Changing an antibody Fv against a TrfB-related DNA-binding protein

The target is a TrfB-related DNA-binding protein from unclassified Ideonella: MKMTEAQFDCIAELIRSKDPARQGARLVLLHDVPNAEAARSVGVTPQSVHRATKRFVEVHERLRRLYK

The starting Fv has a heavy chain (HC) and a light chain (LC), each numbered sequentially: VH: EVKLEESGGGLVQPGGSMKLSCVASGFTDTYYAMNWVRQSPEKGLEWVAEINDALNPPVTYYAESVKGRFTISSDKSKRSVYLQMNNLRAEDTGIYFCSLRIKGHEYWGQGTLVTVSS VL: QAVVTQESALTTSPGETVTLTCRSSTGAITEADDANWVQEKPDHLFTGLIGGTTKRIPGVPARFSGSLIGDKAALTITGAQTDDEAIYFCALLYILDYVFGGGTKLTVL

All structures and binding outcomes here are computed predictions, not laboratory measurements.

What does glutamate in place of HC Lys103 do to binding?

Result: It weakens predicted binding. Lys103, in the third HC loop, rests against target Asp32, and with glutamate there the complex has no reliable pose. Putting one acid beside another plausibly causes repulsion. The starting design remains the incumbent, the best design so far, on which the next mutant is built.

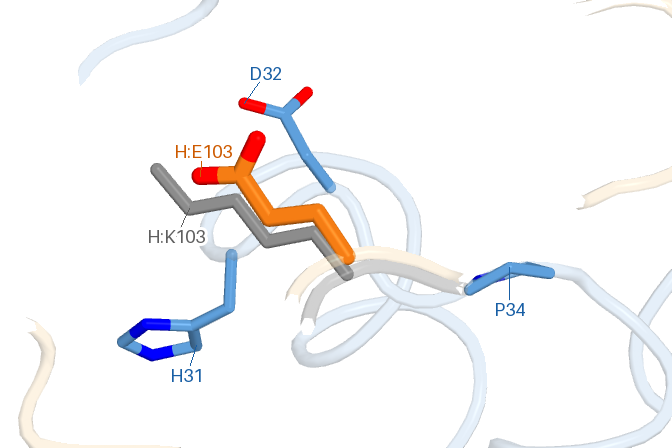
Glutamate in place of HC Lys103, with the old side chain gray, the new one orange and target His31, Asp32 and Pro34 blue. In every panel, a dashed line is a polar contact in that particular model; some don't hold up in repeat predictions, and the text doesn't count them.

Does tyrosine in place of LC Ile95 leave the target bound more firmly than the incumbent does?

Result: No, about as firmly, by prediction. Ile95, in the third LC loop, touches target Thr45 and hydrogen-bonds through its backbone to target Arg40. Tyrosine instead lies against target Arg40 and Gly43. The trade seems even, and the incumbent stays.

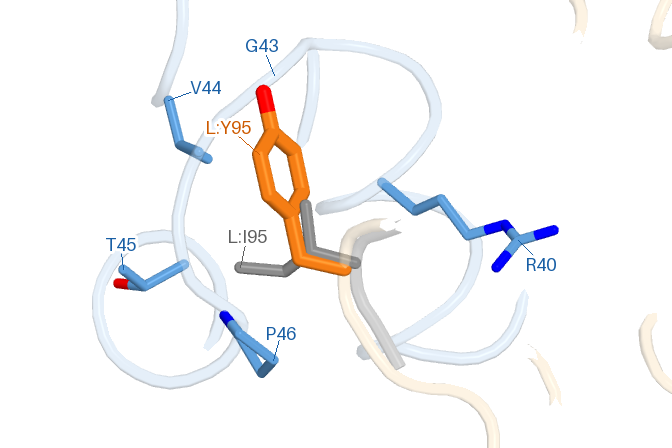
Tyrosine in place of LC Ile95, with target Arg40, Gly43 and Thr45.

Is it bad news for binding to put aspartate in place of HC Tyr31, lysine in place of HC Arg101 and leucine in place of LC Ile95?

Result: Yes, predicted binding is far worse. Tyr31, in the first HC loop, covers target Leu27 and Val33 and hydrogen-bonds to target Ser41. Arg101, in the third, forms a salt bridge with target Glu37. The mutant cannot be placed with confidence and is dropped. Aspartate probably suits that nonpolar patch poorly, but the effects of the changes cannot be separated.

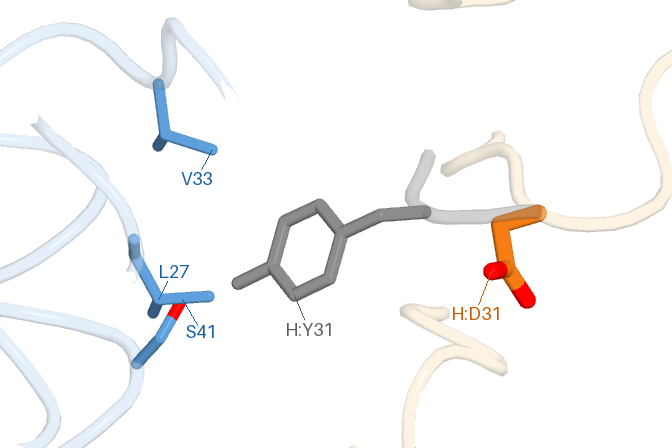
Aspartate in place of HC Tyr31, laid onto the earlier design's pose, with target Leu27, Val33 and Ser41.

Weaker or stronger: the binder with serine in place of LC Ile95?

Result: Stronger, as modelled, and this mutant becomes the incumbent. Serine gives up the contact with target Thr45 and the backbone bond to target Arg40, which it now only grazes. LC Asp34 also comes near the like-charged target Glu37. These contacts do not explain the gain.

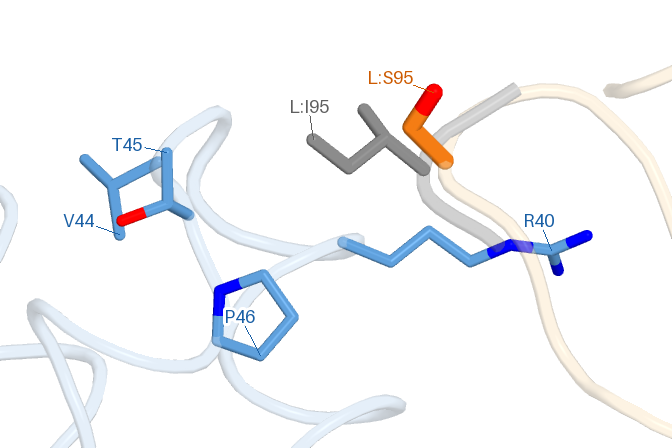
Serine in place of LC Ile95, with target Arg40, Val44, Thr45 and Pro46.

Does binding suffer with phenylalanine in place of HC Ala33, leucine in place of LC Asp34 and lysine in place of LC Tyr98?

Result: Yes, predicted binding falls sharply, and the incumbent stays. Asp34, in the first LC loop, hydrogen-bonds to the target backbone at Asn35, Ala36 and Glu37, while Ala33 brushes target Glu37 and Tyr98 brushes target Arg40. The mutant has no dependable pose. Leucine's side chain cannot make those bonds, phenylalanine may crowd the site and lysine may repel Arg40, so any of them could contribute.

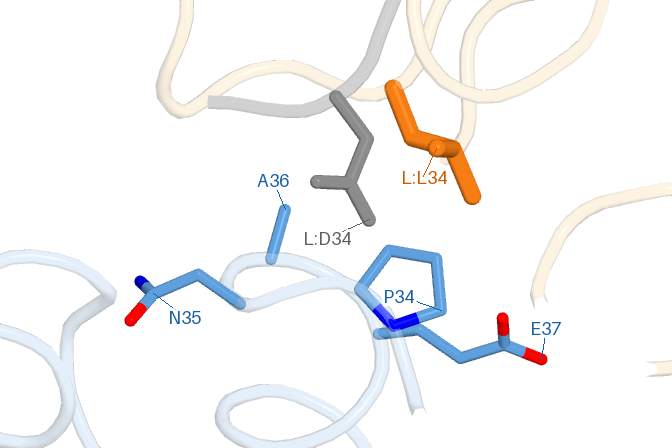
Leucine in place of LC Asp34, with target Pro34, Asn35, Ala36 and Glu37.

What does aspartate in place of HC Asn52 do to binding?

Result: Nothing notable; predicted binding holds steady. In the second HC loop, a faint contact with target Ser41 becomes a hydrogen bond, and LC Leu96 gains a backbone bond to target Arg40. However, LC Tyr94 and Asp97 lose theirs, and HC Leu55 leaves Ser41. Gains and losses appear to cancel, and the change is not kept.

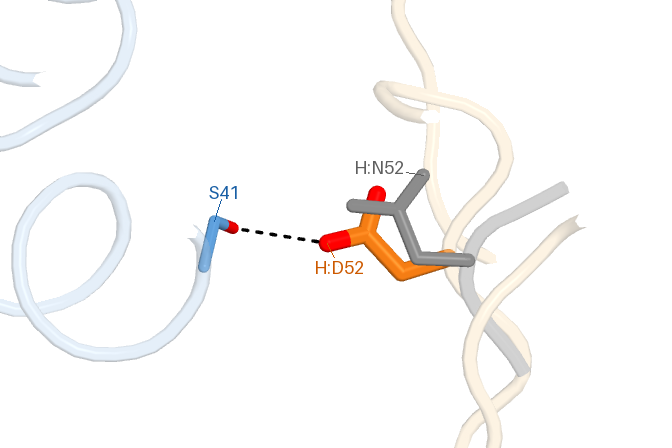
Aspartate in place of HC Asn52, with target Ser41.

Is it bad news to put proline in place of HC Gly104, tyrosine in place of LC Leu93 and arginine in place of LC Leu96?

Result: Yes, very bad news for predicted binding. Leu93 fits against target Ala36, Glu37 and Arg40. Gly104 skims target Pro34 and Glu37, and Leu96 skims Arg40. No trustworthy pose emerges for the mutant. A stiffened loop, an oversized ring or a positive charge beside Arg40 could each be responsible, and none is carried forward.

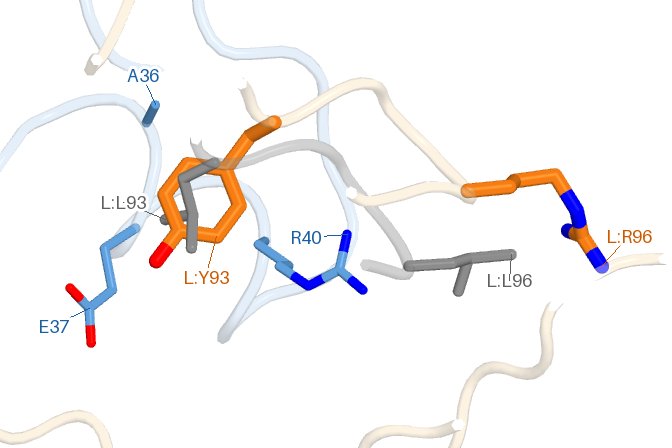
Tyrosine in place of LC Leu93 and arginine in place of LC Leu96, with target Ala36, Glu37 and Arg40.

Weaker or stronger: the binder with leucine in place of HC Ala54, phenylalanine in place of LC Ala32 and tyrosine in place of LC Asp97?

Result: Stronger, by prediction, and all three changes enter the incumbent. Ala54 has no lasting contact, whereas leucine reaches target Leu27, Val33 and Glu37, and its neighbour HC Leu55 now meets target Gln23 and Val42. Phe32 loses alanine's backbone bond to target Asn35 but keeps target Pro46 and His50 and adds Gln47. Tyr97 makes no consistent contact, giving up a backbone bond to target Arg40 as LC Leu96 gains one.

Elsewhere, HC Tyr61 loses its bond to the backbone of Arg40, and LC Asp34 lets go of target Pro34 and Asn35. Broader nonpolar contact may outweigh the lost hydrogen bonds, though no single change can claim the gain.

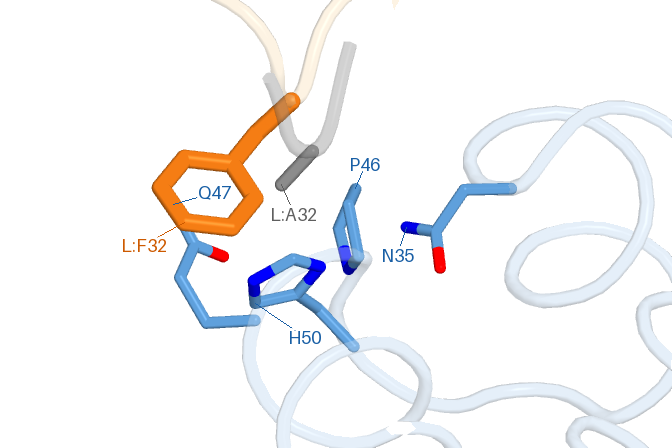
Phenylalanine in place of LC Ala32, with target Asn35, Pro46, Gln47 and His50.

Does proline in place of HC Leu54 hurt binding?

Result: No, the prediction is neutral. Proline loses leucine's hold on target Leu27, Val33 and Glu37, and HC Leu55 leaves target Gln23, Ser41 and Val42. Meanwhile, HC Tyr31 regains its contact with Val33 and its hydrogen bond to Ser41, which may compensate. Leucine stays in the incumbent but appears dispensable.

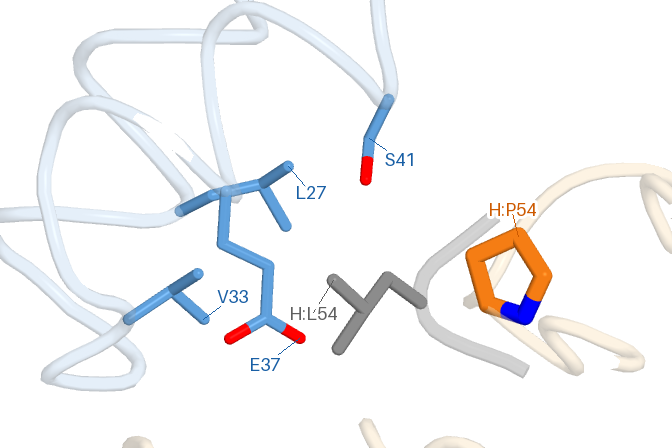
Proline in place of HC Leu54, with target Leu27, Val33, Glu37 and Ser41.

Is the target held more firmly with tyrosine in place of LC Leu96?

Result: No, about as firmly in the model, so leucine stays. Both residues hydrogen-bond to target Arg40 through the backbone, an arrangement that either large side chain seems able to support.

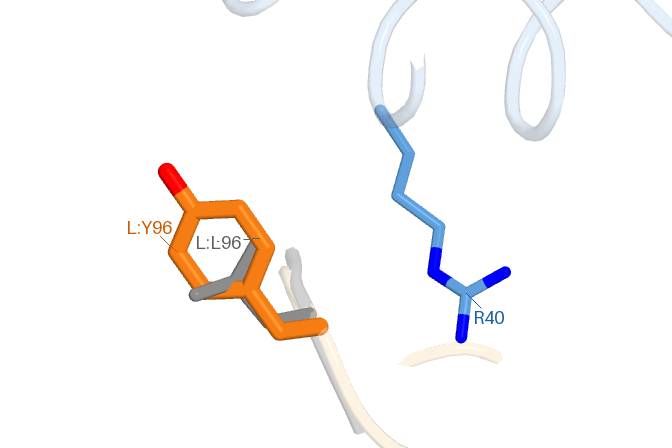
Tyrosine in place of LC Leu96, with target Arg40.

Is aspartate in place of HC Asn56 bad news for the binder?

Result: No, it is neither good nor bad for predicted binding. Neither residue keeps in contact with the target from this spot in the second HC loop, so the new charge probably has little to act on. The incumbent is unchanged.

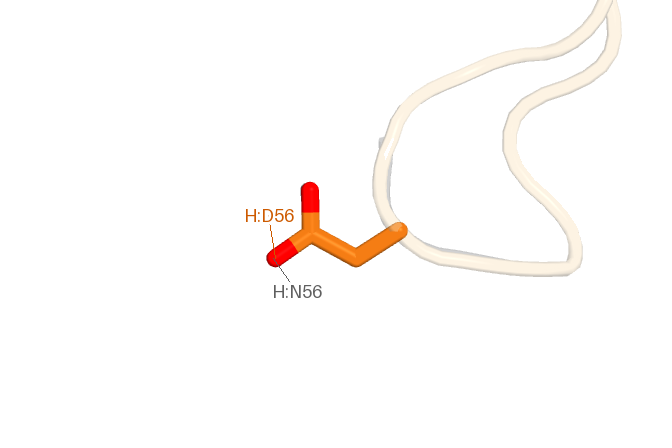
Aspartate in place of HC Asn56, with no target residue near enough to be drawn.

Weaker or stronger: the binder with asparagine in place of LC Asp34?

Result: Neither, as computed. Asparagine removes a negative charge near target Glu37 but makes only glancing contact with target Pro34 and Ala36. Other contacts reshuffle: LC Tyr94 regains its backbone bond to target Arg40, and LC Leu93 trades Ala36 for Glu37. Easing the apparent repulsion brings no net gain, and aspartate stays.

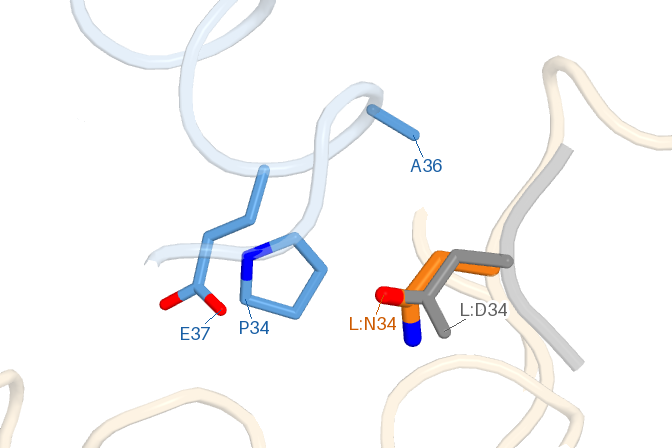
Asparagine in place of LC Asp34, with target Pro34, Ala36 and Glu37.

Does binding suffer with isoleucine in place of LC Phe32?

Result: Yes, predicted binding drops, and phenylalanine is kept. Isoleucine still meets target Pro46, Gln47 and His50 and even restores the backbone bond to target Asn35. HC Asn52 and Tyr61 also gain hydrogen bonds, while LC Leu96 loses its bond to target Arg40. The contacts give no clear explanation, though a flat ring may fit this surface better than a branched chain.

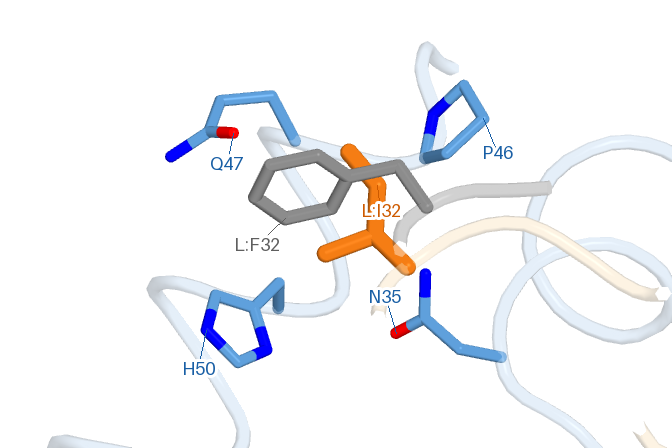
Isoleucine in place of LC Phe32, with target Asn35, Pro46, Gln47 and His50.

What does proline in place of LC Tyr98 do to binding?

Result: It greatly weakens predicted binding, and tyrosine stays. Tyr98 only brushes target Glu37 and Arg40, and proline still brushes Arg40. Elsewhere, HC Leu54 loses target Leu27 and LC Leu93 loses target Ala36. These losses look modest for such a fall, which suggests that proline distorts the third LC loop or that the tyrosine ring supports it.

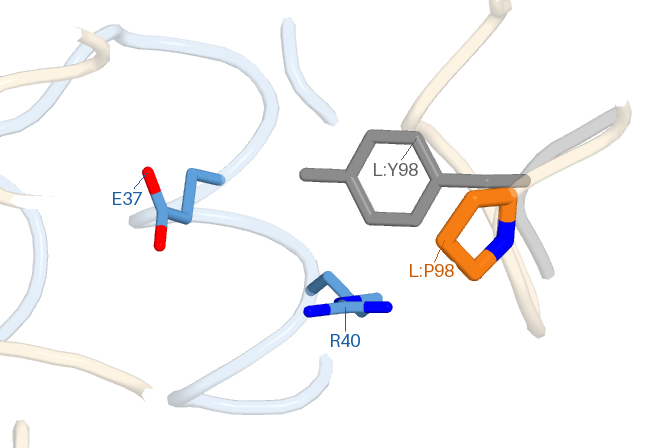
Proline in place of LC Tyr98, with target Glu37 and Arg40.

Does serine in place of LC Leu96 leave the target bound more firmly than the incumbent does?

Result: No, less firmly, by prediction, so leucine remains. The backbone bond to target Arg40 fades to a light touch, and LC Leu93 shifts from target Ala36 to Glu37. Since tyrosine preserves that bond and serine does not, a bulky side chain may help position the backbone.

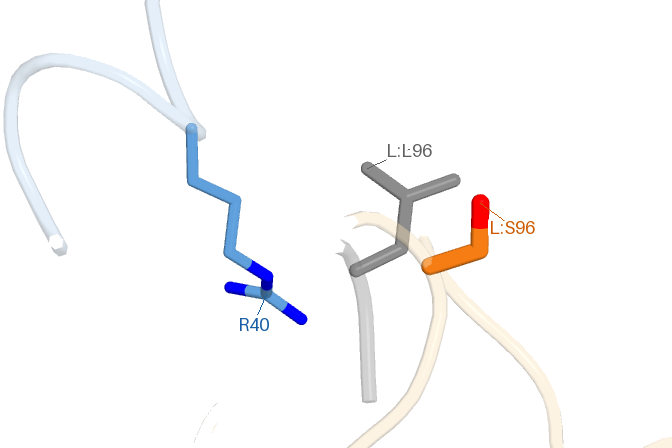
Serine in place of LC Leu96, with target Arg40.

Is aspartate in place of HC Asn52 bad news for the present incumbent?

Result: No, it is good news: predicted binding improves, and the change is kept. Asparagine lightly touches target Glu37, Arg40 and Ser41, whereas aspartate hydrogen-bonds to Ser41. HC Leu55 again leaves Ser41, and LC Leu96 settles against Arg40. This change was neutral earlier, but now it costs no backbone bonds to Arg40, which may explain the difference.

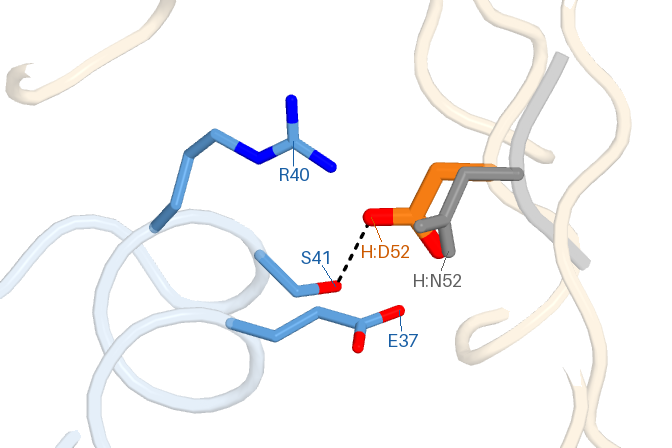
Aspartate in place of HC Asn52, with target Glu37, Arg40 and Ser41.

Weaker or stronger: the binder with valine in place of HC Ile102?

Result: Neither, in the prediction. Although its neighbours in the third HC loop engage the target, position 102 has no stable contact with either side chain, so trimming it probably matters little. Isoleucine stays.

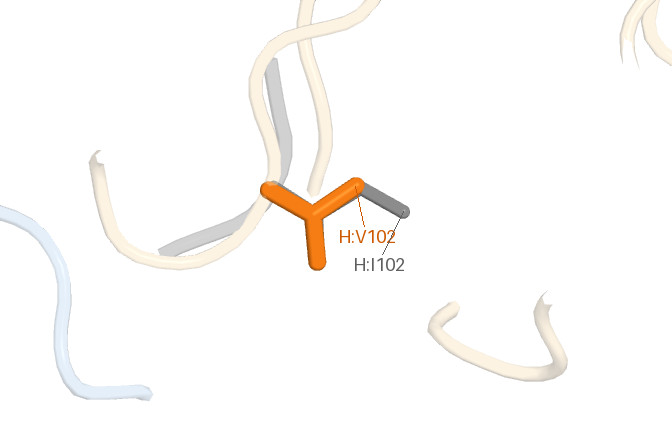
Valine in place of HC Ile102, with no target residue near enough to be drawn.

The best design overall carries HC Asp52 and Leu54 with LC Phe32, Ser95 and Tyr97. Its interface is modelled with confidence, and it is predicted to bind far better than the start: VH: EVKLEESGGGLVQPGGSMKLSCVASGFTDTYYAMNWVRQSPEKGLEWVAEIDDLLNPPVTYYAESVKGRFTISSDKSKRSVYLQMNNLRAEDTGIYFCSLRIKGHEYWGQGTLVTVSS VL: QAVVTQESALTTSPGETVTLTCRSSTGAITEFDDANWVQEKPDHLFTGLIGGTTKRIPGVPARFSGSLIGDKAALTITGAQTDDEAIYFCALLYSLYYVFGGGTKLTVL

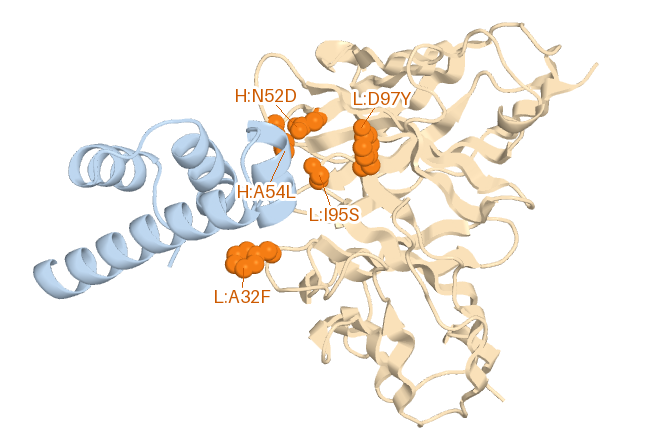
The final complex, with the target pale blue, the binder pale orange and the side chains that differ from the start as orange spheres.

The predictions favor a binder that meets the target's charged residues with opposite charges. HC Glu50 forms a salt bridge with target Arg40, HC Arg101 forms one with target Glu37, and HC Lys103 lies against target Asp32. HC Tyr61, LC Leu93 and LC Leu96 also surround Arg40. LC position 96 does best with a large residue such as leucine or tyrosine, while small serine is favored at LC position 95. Aspartate at HC position 52 supplies a hydrogen bond to target Ser41, though its benefit depends on the rest of the design.

Around this centre, the predictions favor nonpolar cover. HC Tyr31 and Leu54 share the patch around target Leu27 and Val33, although Leu54 is replaceable, and HC Leu55 reaches target Gln23 and Val42. At LC position 32, an aromatic ring does better than isoleucine against target Pro46, Gln47 and His50.

The predictions argue against glutamate at HC position 103, serine at LC position 96 and especially proline at LC position 98. Replacing HC Tyr31, HC Arg101 or LC Leu93, making LC Asp34 nonpolar or adding positive charge near target Arg40 also calls for caution, although those changes fare badly in combinations and are never tested alone.